Engineer: The target is the protein component of ribonuclease P from Verrucomicrobiota, and the binder is a nanobody.

Target sequence: MQKRLRFSKSRRLTLDLEFQRVRTEGSSVRGETLTLGVLKNAEPNAAARAGFITSRRVGSAVVRNRTRRRLREIFRKHQHKISGGVWIVTIATVGAARVTFPALEDEWLRLAERASILAL

Starting design: QVQLQESGGGLEQPGGSLRLSCATSGVTSGINFRGWYRQAPGKQRELVATFSSKGDILYADFVEGRFTISRDNAKNTVYLQMNGLRPEDTAVYYCHAAERRNDPWDYEDYWGQGTQVTVSS

Here is the predicted structure of the unmutated complex.
Amino acid sequence: MQKRLRFSKSRRLTLDLEFQRVRTEGSSVRGETLTLGVLKNAEPNAAARAGFITSRRVGSAVVRNRTRRRLREIFRKHQHKISGGVWIVTIATVGAARVTFPALEDEWLRLAERASILAL
Amino acid sequence: QVQLQESGGGLEQPGGSLRLSCATSGVTSGINFRGWYRQAPGKQRELVATFSSKGDILYADFVEGRFTISRDNAKNTVYLQMNGLRPEDTAVYYCHAAERRNDPWDYEDYWGQGTQVTVSS
Repeated sequence: MQKRLRFSKSRRLTLDLEFQRVRTEGSSVRGETLTLGVLKNAEPNAAARAGFITSRRVGSAVVRNRTRRRLREIFRKHQHKISGGVWIVTIATVGAARVTFPALEDEWLRLAERASILAL
Repeated sequence: QVQLQESGGGLEQPGGSLRLSCATSGVTSGINFRGWYRQAPGKQRELVATFSSKGDILYADFVEGRFTISRDNAKNTVYLQMNGLRPEDTAVYYCHAAERRNDPWDYEDYWGQGTQVTVSS
């Protein structure tokens, strides 16, 4: 019996302090509309955890919420590819809400590869 | 411009205690995070403890309840009470403050000069 693939709350980063840790201990990879902050080996032997932030420059609260939902969906689709123990923060900046979902997804995957967090 | 000055480091025995202090000067109204980091020889700098302006606190896993971060807003000072010291706690301890700029991933970081903590074996 196959269970539905989920991105559970326990795998989310939601606290400003968690984001701060990734920013100060980890590294960042910047793209056209996204930045990935990554902290490798944050929790060895644990599944990757992810958080999502939108700049106020992305748009209204409605637009920012939609953008975050799209980013969570991208992560959910690709989470099986991500190395364990990693904390990942995806930051959407100006223009992220104006690109298509496939374009946003492609950018995210390119950044994840550049950050060396994809397991093969 | 924010300036940070640590004090309270020194040599201690295993199981001993030290209290680090970090006096902050300059305009602090925009500071979002304050905390302590440490760096042992040959290792990367790592978080020890931090708190947000909202009052939330995060401790690194290795702290294991032995250290407590606190503040005195009237003196603009942040403290780290370190109990149950172990030889692996030997490091330079840095006070840190971060001020958020316009974007959510864009911070100005301020670092103190560091204070040495040495725990003998």

How does the nanobody sit?

Analyst: Every structure and outcome here is computed, and none is measured. Numbering runs sequentially along each chain, without an antibody scheme.

The binder lies against a target helix spanning D16 to E25. Its CDR1 residue F33 and CDR2 residues S52, D56 and L58 surround target L17, while framework Y37 and L47 meet the helix farther along. In CDR3, W105 nestles between that helix and the target's strands, and D103 and D109 form salt bridges with target R57 and R23, respectively.

Engineer: With that as the baseline, the first step is L58Y in CDR2. What happens?

Analyst: Predicted binding is reduced. Tyrosine keeps leucine's contact with target L17 and adds hydrogen bonds to R21 and E25. However, binder L47 loses its packing against target R21 and its backbone hydrogen bond to E25, and binder W105 loses its bond to target S28. The larger ring may gain its contacts at the expense of existing ones.

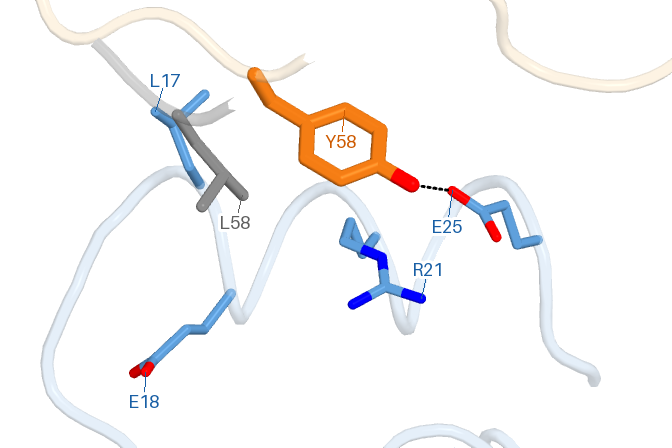
L58Y beside target L17, E18, R21 and E25, with the old side chain gray, the new one orange and target residues blue. In every panel, a dashed line is a polar contact in that particular model; the text follows the consensus of the predictions, so the two can differ.

Engineer: What about W105D in CDR3?

Analyst: It is predicted to bind far more weakly. Tryptophan lies against target F19, V22, R23, G37, I53, V89 and I91, a largely hydrophobic pocket. The variant cannot be placed reliably, so its contacts are unknown, but a short, charged side chain probably suits that pocket poorly.

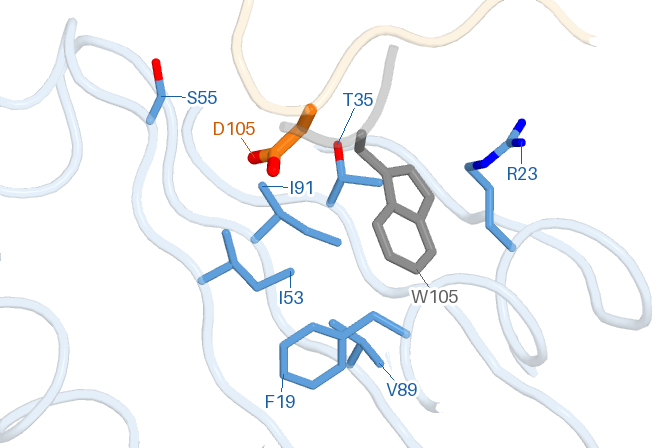
W105D laid onto the earlier design's pose, with target residues including F19, R23, I53, V89 and I91.

Engineer: And F33Y in CDR1?

Analyst: That is a predicted gain, and it becomes the baseline. Either ring rests on target D16, L17 and Q20. Nearby, binder Y107 gains packing and a hydrogen bond with target Q20, while binder S52 eases off target L17. The benefit may therefore be indirect.

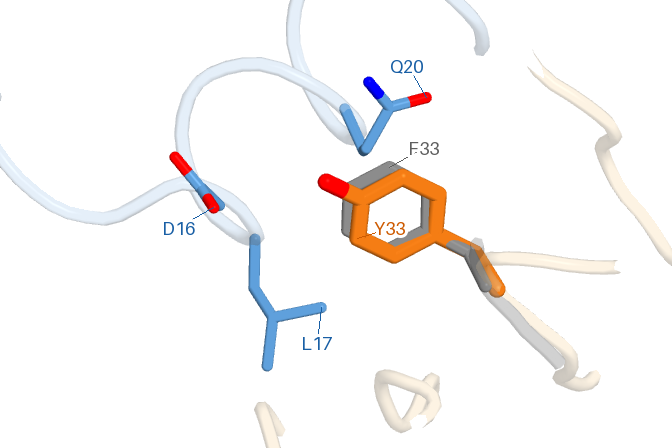
F33Y with target D16, L17 and Q20.

Engineer: How does D56I in CDR2 fare?

Analyst: It is predicted to impair binding. Aspartate only grazes target L17 in this baseline, whereas isoleucine packs against it. Binder E46 also moves away from the like-charged target E25. Both changes look favorable, so the contacts do not explain the loss.

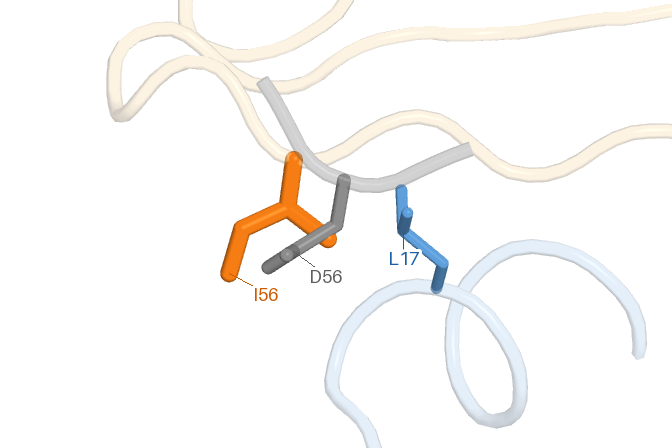
D56I next to target L17.

Engineer: What does P104S do in CDR3?

Analyst: The substitution is predicted to be deleterious. Proline touches target I53 and S55, and serine keeps only I53. Proline also restricts the backbone, so it may help hold the loop in shape beside binder W105.

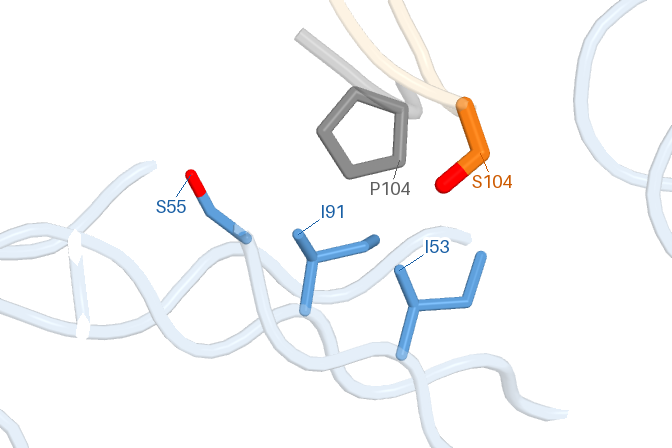
P104S with target I53, S55 and I91.

Engineer: Back at binder position 33, what about Y33Q?

Analyst: Predicted binding is essentially unchanged, and the baseline keeps tyrosine. Glutamine still meets target L17 and Q20 but leaves D16. Binder Y37 loses its hydrogen bond to target T24, while binder S52 and W111 gain packing on target L17 and T24, respectively. An aromatic ring seems dispensable here.

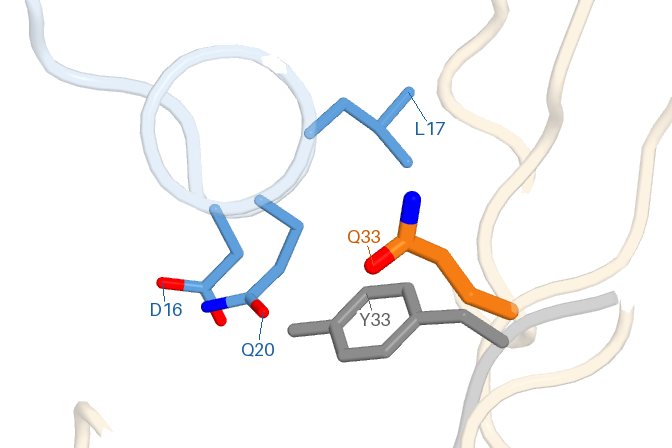
Y33Q beside target D16, L17 and Q20.

Engineer: The next step is W105N.

Analyst: The predicted loss is large. Of the target's pocket residues, asparagine reaches only I53 and I91. New hydrogen bonds from binder N102 and D103 to target R56 do not compensate. Since asparagine is neutral, charge alone is unlikely to explain this position's sensitivity.

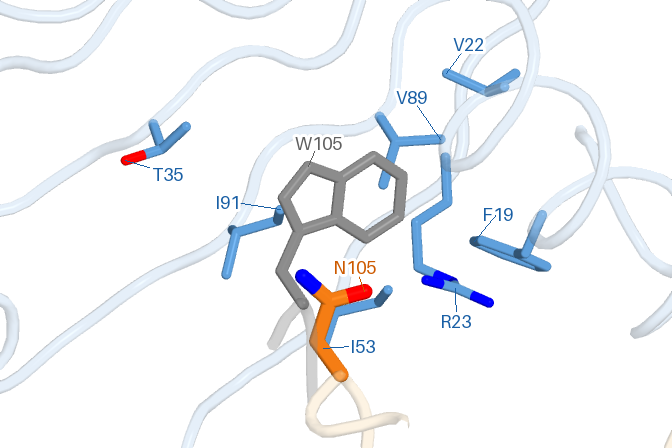
W105N among target residues including F19, V22, R23, I53 and I91.

Engineer: And the longer amide, W105Q?

Analyst: Predicted binding is again sharply reduced. Glutamine reaches target R23, I53 and I91, but misses F19, V22, G37 and V89, along with the hydrogen bond to S28. Aspartate, asparagine and glutamine probably share a shortcoming: they lack tryptophan's broad nonpolar surface.

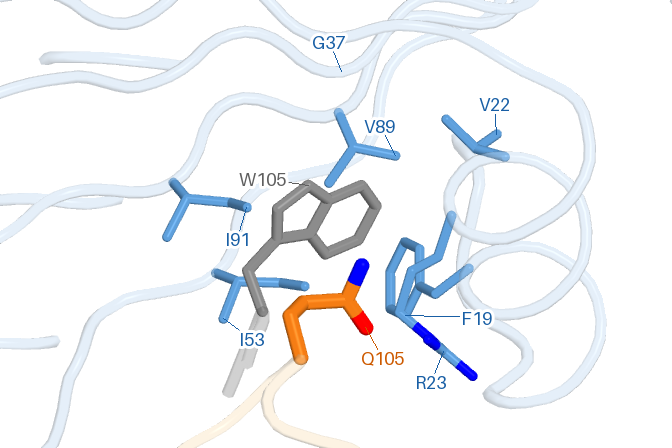
W105Q with target F19, V22, R23, G37, I53, V89 and I91.

Engineer: What follows from Y33F, S52N and D103E together?

Analyst: This design is predicted to bind more tightly, and all three substitutions enter the baseline. Binder N52 packs against target L17, which serine only brushes, and hydrogen-bonds to target D16. Binder E103 retains aspartate's hydrogen bond to target S55 and salt bridge to R57, and its longer chain also lies against that arginine. Binder F33 keeps tyrosine's contacts, though Y107 lets go of target Q20. Because the changes arrive together, none can take the credit alone.

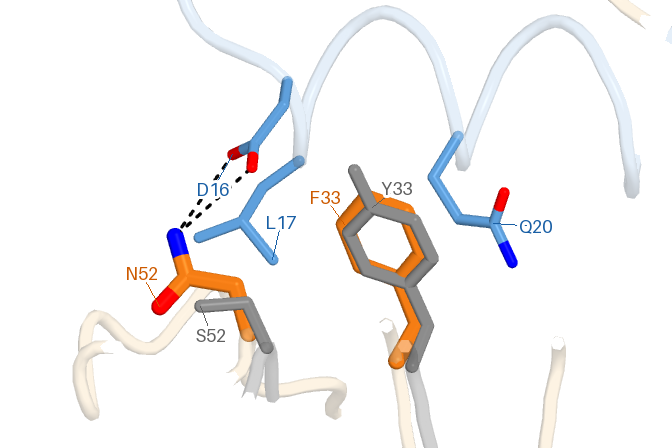
Y33F and S52N with target D16, L17 and Q20.

Engineer: How does L58H compare with that baseline?

Analyst: It is predicted to be strongly deleterious. Histidine touches target L17 and R21, as leucine now does, but binder L47 loses its backbone hydrogen bond to target E25, and binder N52 its bond to target D16. Tyrosine disrupts the same L47 bond, suggesting that a polar ring at position 58 unsettles the fit along the helix.

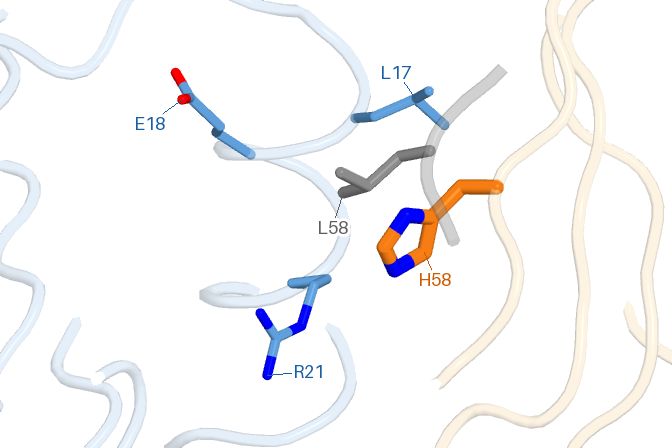
L58H near target L17, E18 and R21.

Engineer: What about F51L in CDR2?

Analyst: It is predicted to be neutral, so F51 stays. Neither side chain makes more than glancing contact with target L17, which may be why the swap matters little.

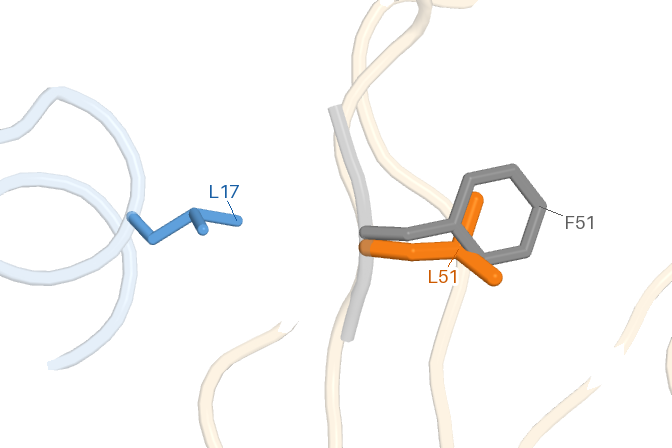
F51L with target L17.

Engineer: The next step combines F33P, F51T and D109E.

Analyst: Predicted binding is about the same, and the baseline stands. Proline keeps target L17 and Q20 but loses D16, and binder position 51 remains peripheral. At binder position 109, glutamate trades the salt bridge with target R23 for packing and a hydrogen bond with T24. Elsewhere, binder T50 and L58 gain packing while Y37 and N52 lose hydrogen bonds. Opposing effects could be cancelling.

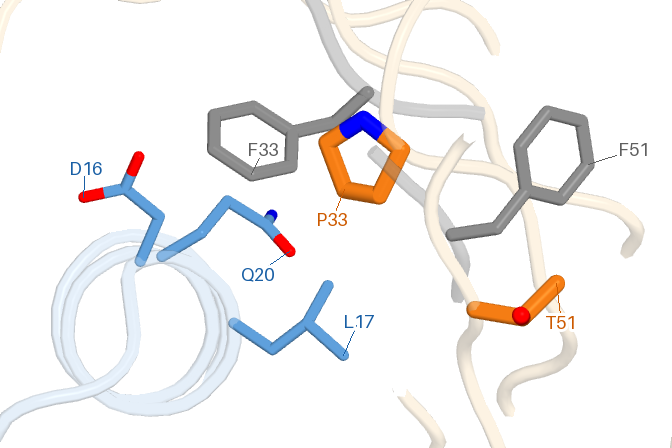
F33P and F51T beside target D16, L17 and Q20.

Engineer: And A98L in CDR3?

Analyst: It is predicted to impair binding severely. Alanine scarcely reaches target Q20 and R23, whereas leucine presses against Q20. Binder Y37 switches its hydrogen bond from target T24 to Q20, and binder Y107 gains a backbone bond to target R23. The extra bulk may shift how the helix sits, although the contacts alone do not account for so large a loss.

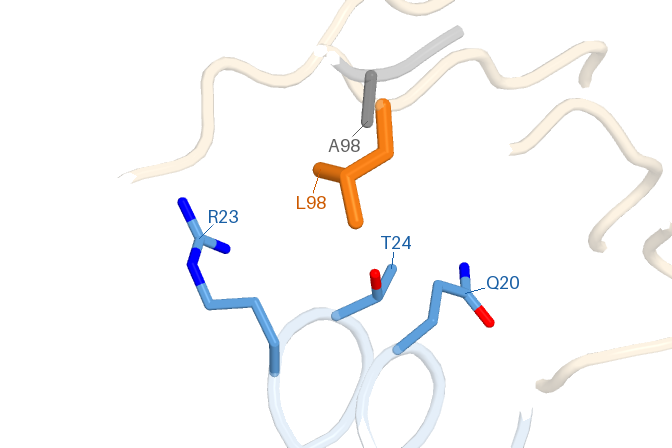
A98L with target Q20, R23 and T24.

Engineer: What is the effect of N52D?

Analyst: The variant is predicted to bind more weakly. The hydrogen bond to target D16 disappears, and contact with L17 fades. Asparagine's amide can donate a hydrogen bond to a carboxylate, whereas charged aspartate cannot and probably repels it.

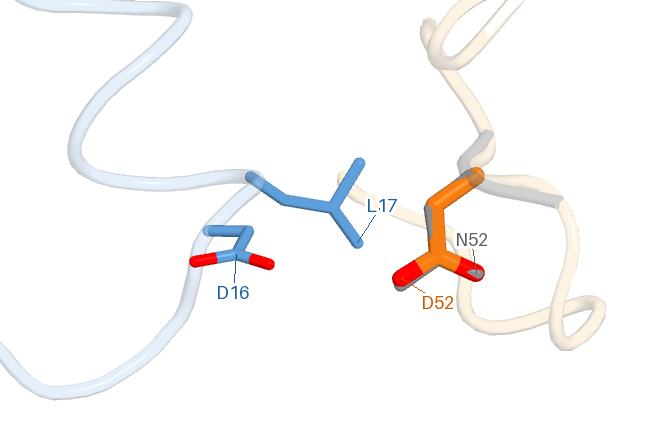
N52D next to target D16 and L17.

Engineer: How about F33T?

Analyst: There is no clear predicted gain or loss, so F33 remains. Threonine keeps target L17 but gives up D16 and Q20. Binder T50 picks up target L17 and binder Y107 hydrogen-bonds to target Q20, though binder Y37 loses its bond to target T24. Neighbors may be making up for the smaller side chain.

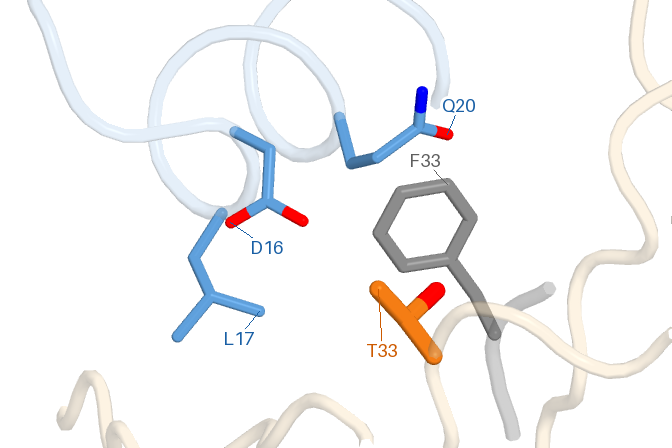
F33T with target D16, L17 and Q20.

Engineer: And D109N in CDR3?

Analyst: Predicted binding is improved, and this becomes the baseline. Asparagine gives up the salt bridge to target R23 and only skims Q20 and T24. Binder L58 gains packing on target W87, and binder D61 on target P44, while binder Y37 and E103 lose hydrogen bonds. A small repositioning may be responsible, but the local contacts do not explain the gain.

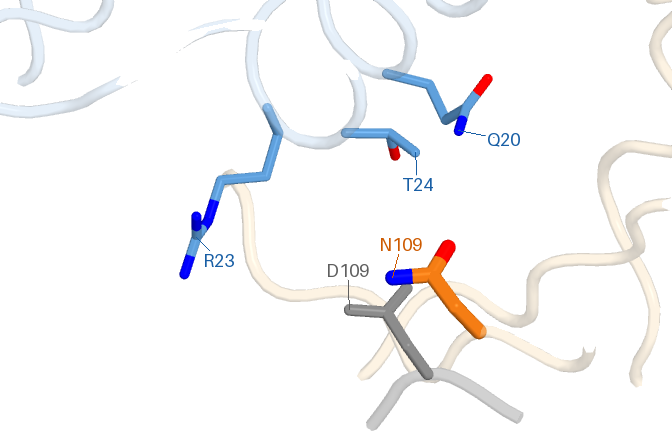
D109N near target Q20, R23 and T24.

Engineer: Which design comes out best overall?

Analyst: This last baseline, which differs from the start by S52N, D103E and D109N. It is predicted to bind far more tightly than the starting design, and its interface is modelled with confidence.

Final design: QVQLQESGGGLEQPGGSLRLSCATSGVTSGINFRGWYRQAPGKQRELVATFNSKGDILYADFVEGRFTISRDNAKNTVYLQMNGLRPEDTAVYYCHAAERRNEPWDYENYWGQGTQVTVSS

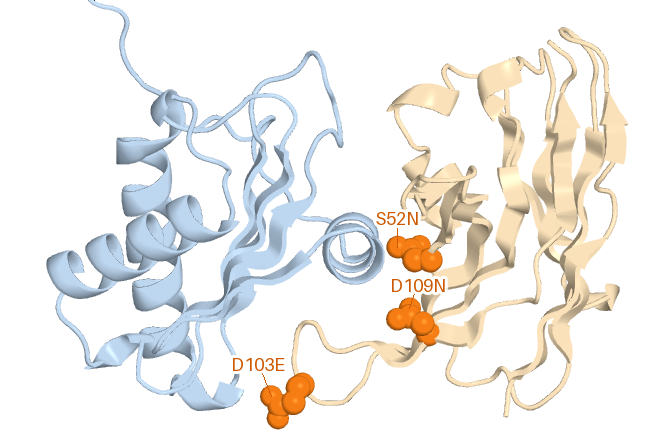
The whole final complex, with the target pale blue, the binder pale orange and the side chains that differ from the start as orange spheres.

Engineer: So what does this target want from a binder?

Analyst: Above all, the predictions favor tryptophan at binder position 105, filling the pocket around target F19, V22, I53, V89 and I91, with proline beside it at 104. Along the target helix, they favor leucine at binder position 58, a small residue such as alanine at 98, and asparagine at 52 to hydrogen-bond with target D16. Neutral asparagine is preferred to aspartate at 109. An acidic residue at 103 pairs with target R57, though glutamate's own contribution is not isolated. Binder positions 33 and 51 appear tolerant.

The predictions disfavor smaller polar residues at 105, serine at 104, polar rings at 58, leucine's bulk at 98, isoleucine at 56 and a negative charge at 52. Added contacts alone are a poor guide to predicted binding, especially when the binder's existing contacts with the helix are disturbed.